# A helical minibinder against a Rhodoligotrophos cupin

The starting design was a 74-residue minibinder, its two helices lying against the strands and loops of a cupin domain-containing protein from Rhodoligotrophos. Every structure and binding effect here was computed, and none was measured at the bench.

Target sequence: MGIITLDRHAPDSPKPEADRPGKVISGNPTNITWNFTEHEDGRLVSGMWESEVGKWEASFPEWEFCHIISGEVIITVGNKATTYRAGDAFVMEPGLVCTWEVTQKLLKHYVILAPKG

Starting binder: VPDLSGPENLPIRMKVMRILRGMIVTLRRMIRILEEMKNRSNNQRERRILRRMIRILRGMVEILRGMLTRLRHQ

A model of the two together, with the target as the first chain:
């Protein structure tokens, strides 16, 4: 209700949730999720995500908007690689399979929408 | 939480995530009912029992939300 500020350093920020990709290629890409908002019982969420340097095989079952706050990532789909840095934004469509290579500690905003059904 | 990060597991991963969301919906509904019962109660023993039940269900919701977050970001 009202405005929810995405500030992971605020005293009322959500509990950070640490994890690690399942199919790591190189590095030690531990990540942290701050899940700030939830609507429709988890169908629509938004927050922040941070990853240490590393490379992994990634897949995305949900629609996801990403806005890169800081750092650098190279995302490869098939044989096409794209580098994203601070200020860049992109959308991942459901079913995407790719590699993520975080080359500088990455921080992003995200909005995720689960498919109907 | 199972490791379902492979692309061959996307359909199963999506199904598991849908199930987790459904379980969260059900648990949150139960919590609302128990909260309404507690707010109407004038019996301190009954209120204490309801508070304990609500706390347990909220713990279960937290576990399921964590599992959903992990599957979401695999």
């Amino acid at each position: 209700m009202g405005i929810i500020t995405l500030d992971r350093h605020a005293p009322d920020s959500p509990k950070p949730e640490a994890d690690r990709p399942g199919k790591v290629i190189s590095g030690n890409p531990t990540n942290i999720t701050w899940n700030f908002t939830e609507h429709e019982d988890g169908r629509l969420v938004s927050g922040m995500w941070e990853s240490e340097v590393g490379k992994w095989e990634a897949s995305f079952p949900e629609w996801e908007f990403c806005h890169i706050i800081s750092g650098e990532v190279i995302i490869t789909v098939g044989n096409k690689a794209t580098t994203y840095r601070a200020g860049d934004a992109f959308v991942m469509e459901p079913g995407l399979v790719c590699t993520w290579e975080v080359t500088q500690k990455l921080l992003k905003h995200y909005v995720i929408l689960a498919p109907k059904g | 939480v199972p490791d379902l990060s492979g692309p061959e597991n996307l359909p199963i991963r999506m199904k598991v995530m849908r199930i987790l969301r459904g379980m969260i919906v059900t648990l949150r509904r139960m919590i609302r009912i128990l909260e309404e019962m507690k707010n109407r109660s004038n019996n301190q023993r009954e209120r204490r029992i309801l508070r304990r039940m609500i706390r347990i269900l909220r713990g279960m919701v937290e576990i399921l939300r964590g599992m959903l977050t992990r599957l979401r970001h695999q």

On helix 1, the binder's L10, R13, M14 and M17 gathered around the target's P61, while R28, farther along, paired with the target's E38 and D41. Helix 2 set R70 against the target's D19 and R72 against its E62. Just beyond that helix, the binder's H73 rested on the target's W49 and Y110. Each mutant carried one swap and was compared with the parent, the best design up to that point.

## Helix 2 beside the target's strands

The first swap was R to N at position 65, where the arginine only grazed the target's N35 and E38. Against the parent, this mutant likely lost on binding. The asparagine made no lasting contact, and the binder's R28 lost its salt bridge to the target's D41. A long, positive side chain probably suited this acidic neighborhood better than a short, neutral one.

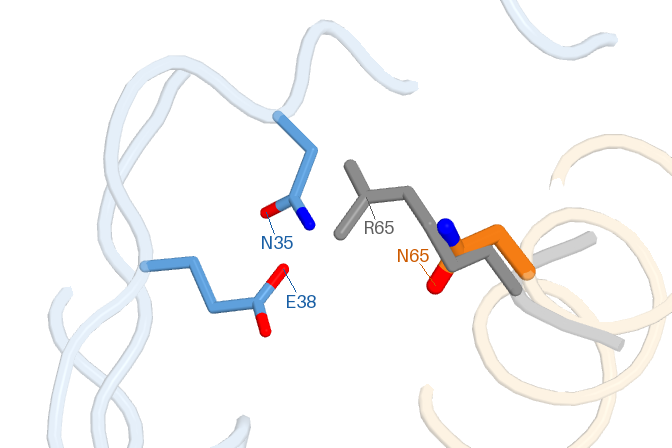
R to N at position 65 beside the target's N35 and E38, with the old side chain gray, the new one orange and target residues blue. In every panel, a dashed line is a polar contact in that particular model; some don't hold up in repeat predictions, and the text doesn't count them.

## The N-terminal loop

Next came S to R at position 5, where the serine made a backbone hydrogen bond with the target's S59. What this swap did, in the prediction, was boost binding, and the mutant became the parent. The arginine formed a salt bridge with the target's D19, hydrogen-bonded to the backbone of its R20 and lay against its G22. The binder's P7 and Q74 gained contacts too. Length and charge together probably let the loop hold a patch that serine could not reach.

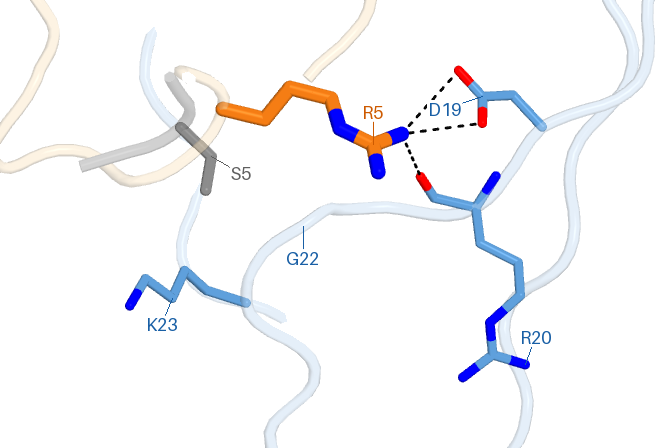
S to R at position 5, with the target's D19, R20, G22 and K23.

P to H at position 7 replaced a proline resting on the target's E57 and V97. The swap appeared to impair predicted binding. Histidine kept both contacts and added a hydrogen bond to E57, but the binder's R5 came off the target's G22. Proline restricts the backbone, and that stiffness may have been worth more than the new bond.

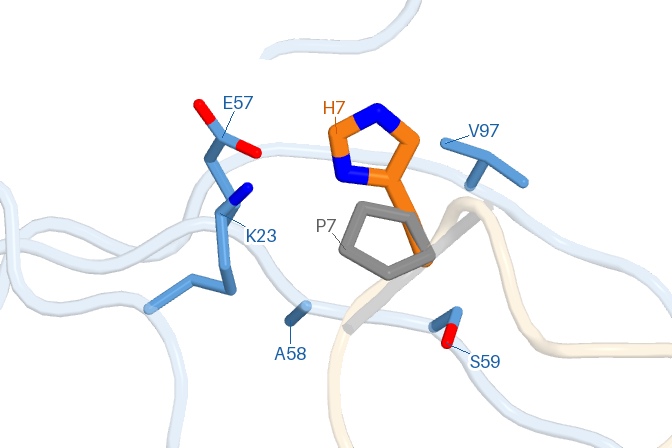
P to H at position 7, near the target's E57, S59 and V97.

E to Y at position 8 changed a glutamate that was salt-bridged to the target's K23 in the parent. This mutant was predicted to bind the target much worse. Tyrosine found no steady partner, and the binder also lost the contact of R18 with the target's G117 and the bridge from R65 to the target's E17. The charge pair may have helped to seat the whole binder, something a neutral ring could not do.

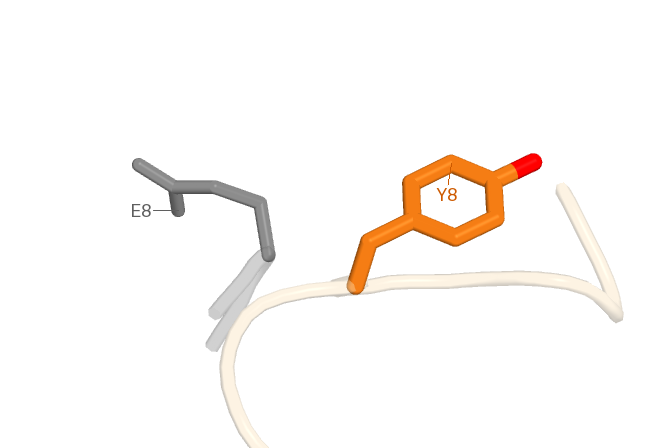
E to Y at position 8, with the old binder laid onto the new pose and no target residue near enough to draw.

## Charged and polar contacts along the helices

R to D at position 28 reversed the charge of a residue paired with the target's E38 and D41. Relative to the parent, computed binding deteriorated sharply. The aspartate sat close to D41, like charge against like, and the binder's R65 lost its bridge to the target's E17, touching E38 instead. Trading attraction for repulsion is the likely explanation.

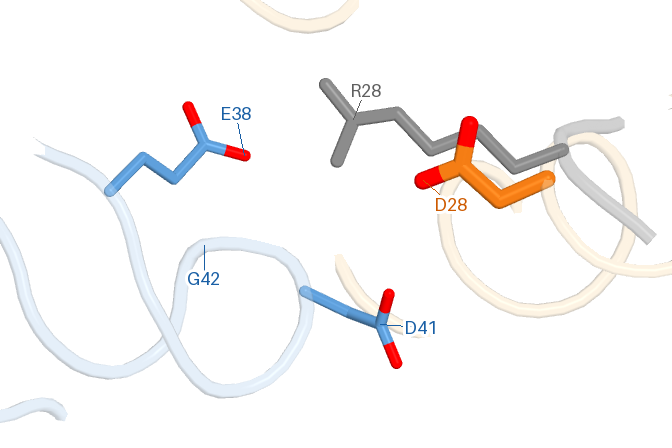
R to D at position 28, with the target's E38, D41 and G42.

With R to F at position 13, the residue replaced had hydrogen-bonded to both the side chain and the backbone of the target's S59. The mutant likely lost to the parent on binding. Phenylalanine settled on the target's P61, while the binder's L10 lost touch with S59 and its R21 lost a bridge to the target's E62. The ring cannot donate hydrogen bonds, and the new packing, here and elsewhere, apparently did not make up for them.

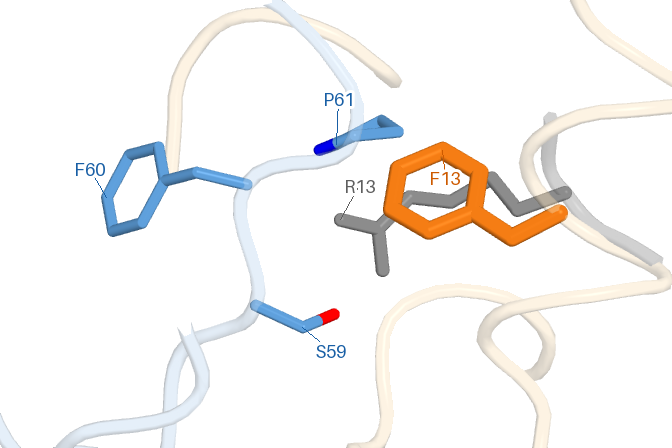
R to F at position 13, beside the target's S59, F60 and P61.

On helix 2, R to Q at position 70 altered an arginine lying against the target's D19. The modelled effect was to reduce binding greatly. Glutamine made no steady contact, and the binder took up a different pose. That suggests the positive charge near D19 helped fix the binder's orientation, though with the pose changed, the loss is hard to assign to one contact.

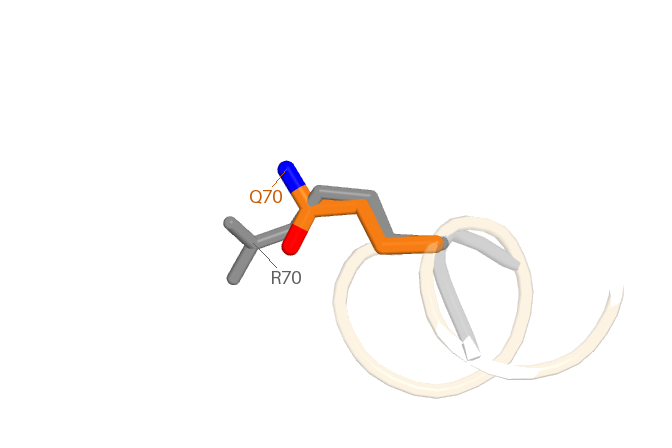
R to Q at position 70, with the old binder laid onto the new pose and no target residue within drawing range.

## The loop over the target's E57 and V97

P to R at position 7 again replaced the proline on the target's E57 and V97. In the model, it appeared to weaken binding. Arginine kept only the contact with V97 and formed no salt bridge to E57, so a complementary charge nearby was evidently not enough.

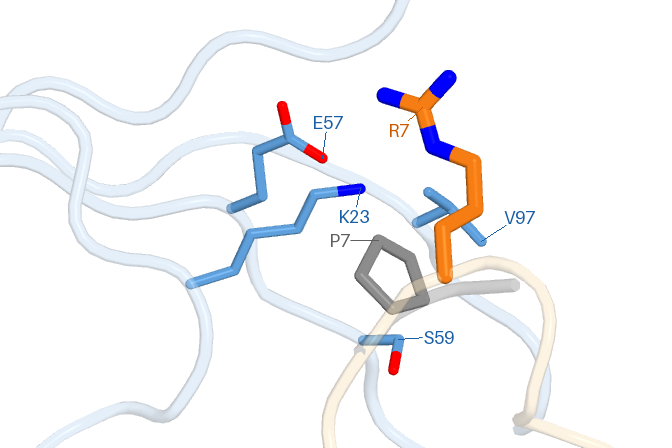
P to R at position 7, with the target's K23, E57 and V97.

P to E at position 7 put an acid in place of the same proline, over the same target residues. This mutant was expected to bind worse than the parent. Glutamate touched V97 but brought its negative charge close to E57, and the binder's R5 and Q74 both lost contact with the target's G22. Repulsion may have contributed, but histidine and arginine had also fallen short. The likelier common cause was the loss of proline's hold on the loop's shape.

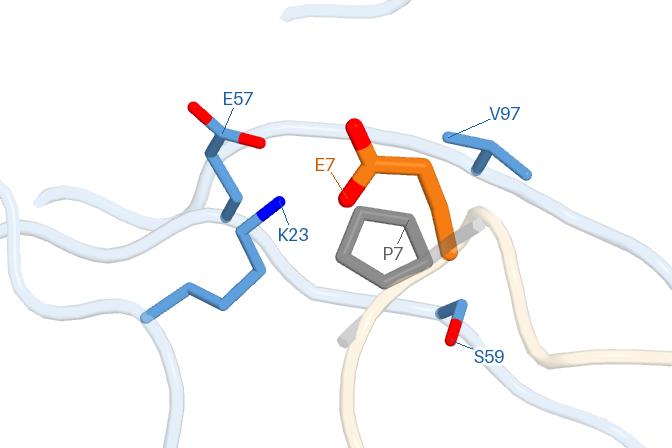
P to E at position 7, among the target's K23, E57, S59 and V97.

## The C-terminal tail and helix 2

H to V at position 73 shortened a side chain that lay across the target's T33, W49 and Y110. Predicted binding deteriorated relative to the parent. Valine reached only W49, and the neighboring binder residues T69 and Q74 lost contacts with the target's E17 and G22, respectively. A short, branched side chain was probably too small to cover this largely aromatic patch.

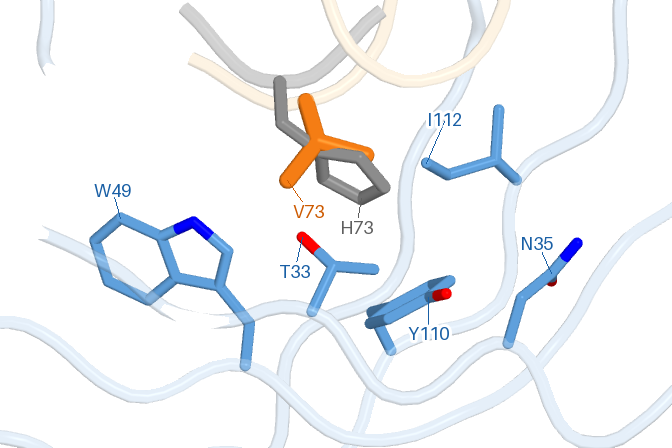
H to V at position 73, with the target's T33, W49, Y110 and I112.

G to R at position 66 added a side chain where glycine had just brushed the target's E17. Against the parent, the mutant likely won on binding, and it was carried forward. The contacts did not explain this, since all that stood out was the arginine's closeness to the target's K15, a like charge. Replacing glycine may have steadied the helix, and nearby E17 may have favored a positive charge, but both are conjecture.

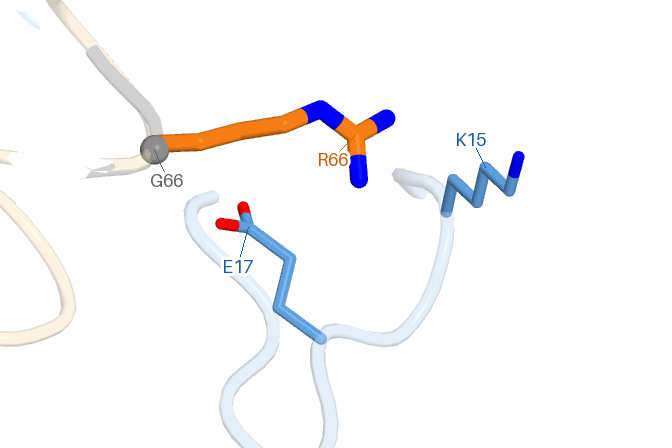
G to R at position 66, near the target's K15 and E17.

H to M at position 73 returned to the histidine on the target's T33, W49 and Y110. What it did, essentially, was leave predicted binding as it was, so the histidine stayed. Methionine covered the same residues and reached the target's I112 as well, though the binder's T69 and Q74 lost hydrogen bonds. Taken with the valine result, this suggests that the site needed reach more than it needed a ring.

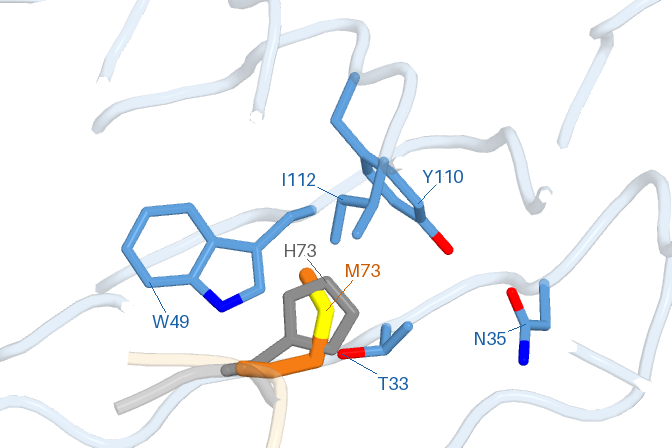
H to M at position 73, against the target's T33, W49, Y110 and I112.

## Helix 1 and the loop before it

T to I at position 26 changed a residue with no steady contact on the target. It appeared to have no real effect on computed binding, and was not kept. Isoleucine found no partner either, so the extra hydrophobic surface presumably had nothing to act on.

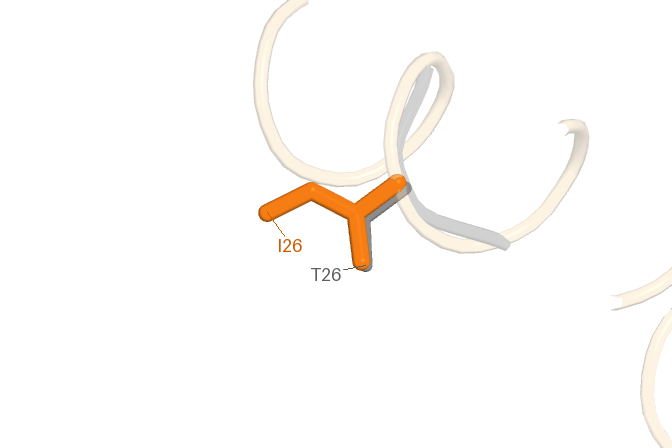
T to I at position 26, with no target residue close enough to be shown.

R to H at position 18 replaced an arginine resting on G117, the target's last residue. The mutant was predicted to bind about as well as the parent, which was retained. Histidine rested on G117 too, and the binder's P7 picked up a contact with the target's K23. This peripheral site apparently did not depend on arginine's full charge or length.

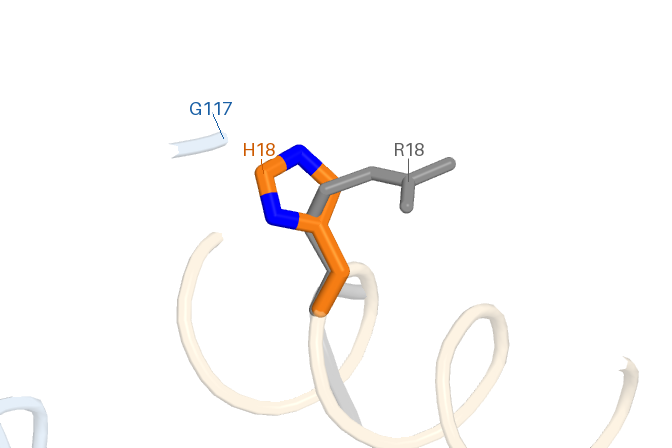
R to H at position 18, next to the target's G117.

R to K at position 5 exchanged the arginine that engaged the target's D19, R20 and G22. Modelled binding stayed about level with the parent's, and the arginine remained. Lysine reproduced the salt bridge, the backbone hydrogen bond and the packing. A positive charge on a long arm seems to have been what mattered.

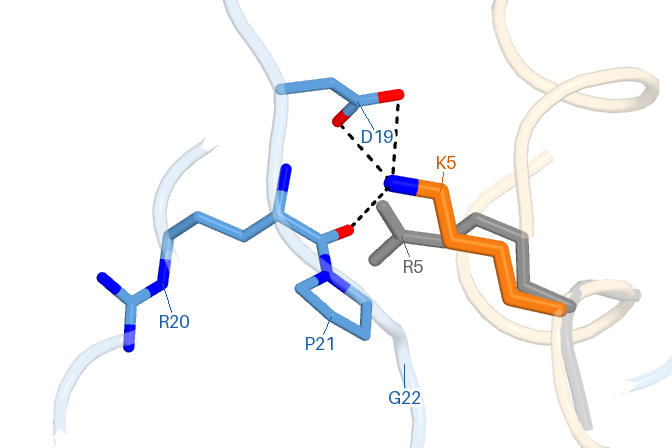
R to K at position 5, with the target's D19, R20, P21 and G22.

## Around the target's D41, G42 and E62

V to A at position 25 trimmed a side chain sitting on the target's D41. This mutant likely beat the parent on binding, and took its place. Alanine still touched D41, and the binder's I24 now did too. The binder's R21 left the target's E62 and A114 to lie against G42 and R43. The smaller side chain probably let helix 1 settle closer to this loop, which outweighed the lost bridge to E62.

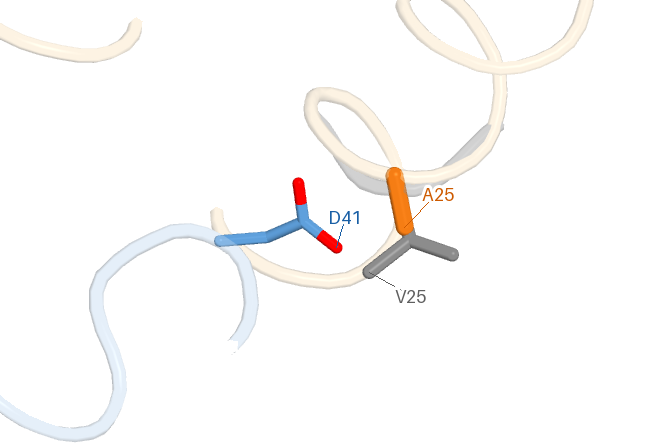
V to A at position 25, against the target's D41.

L to Y at position 68 enlarged a residue that only skimmed the target's G42. Its predicted effect was to reduce binding. Tyrosine lay against the target's E62 and hydrogen-bonded to it, but the binder's R21 and I24 lost their recently gained contacts with the target's G42 and D41. The bulky ring may have undone the closer fit that came with alanine at position 25.

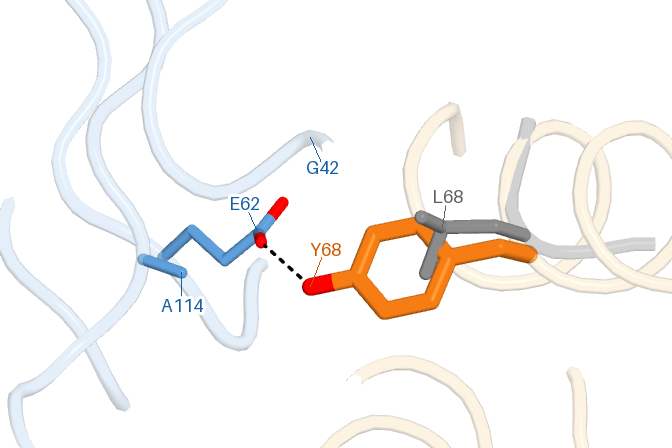
L to Y at position 68, with the target's G42, E62 and A114.

R to Y at position 72 replaced an arginine that hydrogen-bonded to the backbone of the target's G42, lay on its V45 and I112, and formed a salt bridge with its E62. The swap appeared to impair predicted binding severely. Tyrosine kept the hydrogen bond and the packing but could not make the bridge. The binder's R21 paired with E62 instead, while its R18 and Q74 lost contacts. The positive charge at position 72 was probably important, and one supplied from elsewhere did not seem to substitute.

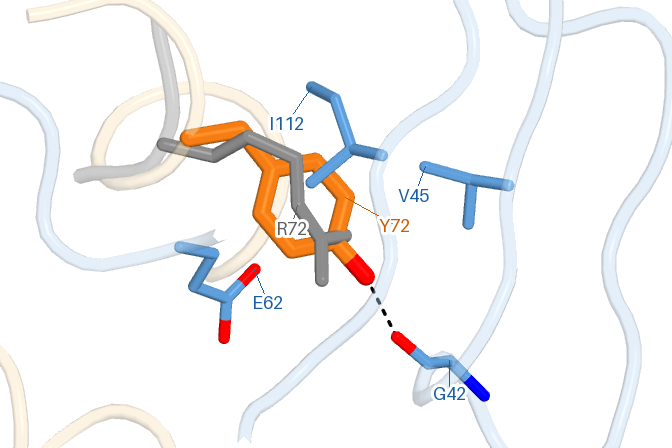
R to Y at position 72, among the target's G42, V45, E62 and I112.

## What this target wants from a binder

The best design carried S to R at position 5, G to R at position 66 and V to A at position 25. It was predicted to bind far better than the start, with a confidently modelled interface in which the binder's R66 lay against the target's E17.

Final binder: VPDLRGPENLPIRMKVMRILRGMIATLRRMIRILEEMKNRSNNQRERRILRRMIRILRGMVEILRRMLTRLRHQ

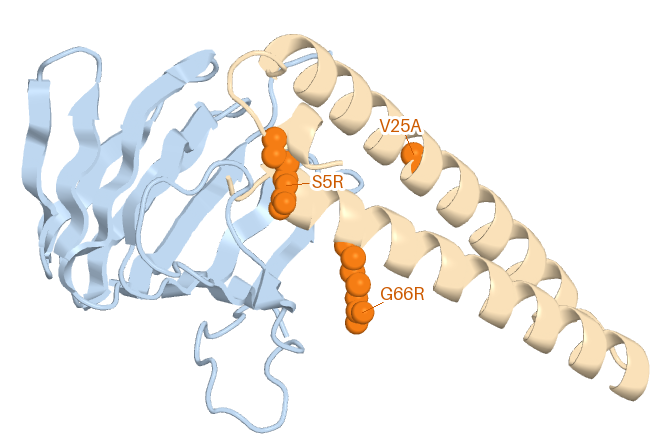
The final complex, with the target pale blue, the binder pale orange and the side chains that differ from the start as orange spheres.

Above all, the predictions favored charges matched to the target's own. On the binder, that meant R28 for the target's E38 and D41, R72 for E62, R70 and either arginine or lysine at position 5 for D19, and R65 and R66 near E17. The binder's E8 supplied the opposite sign for the target's K23.

They also favored proline at binder position 7, a hydrogen-bonding arginine at 13 facing the target's S59, a small residue at 25, and histidine or methionine at 73 to span the target's W49 and Y110. The binder's L10, M14 and M17 provided nonpolar packing around the target's P61, though they were never varied. Positions 18 and 26 each tolerated the one swap tried.

The changes to avoid, by these predictions, were neutralizing or reversing a paired charge, shortening the side chain at 73, and putting a bulky ring at 68. An added hydrogen bond did not raise predicted binding when it came at the expense of the fit around it.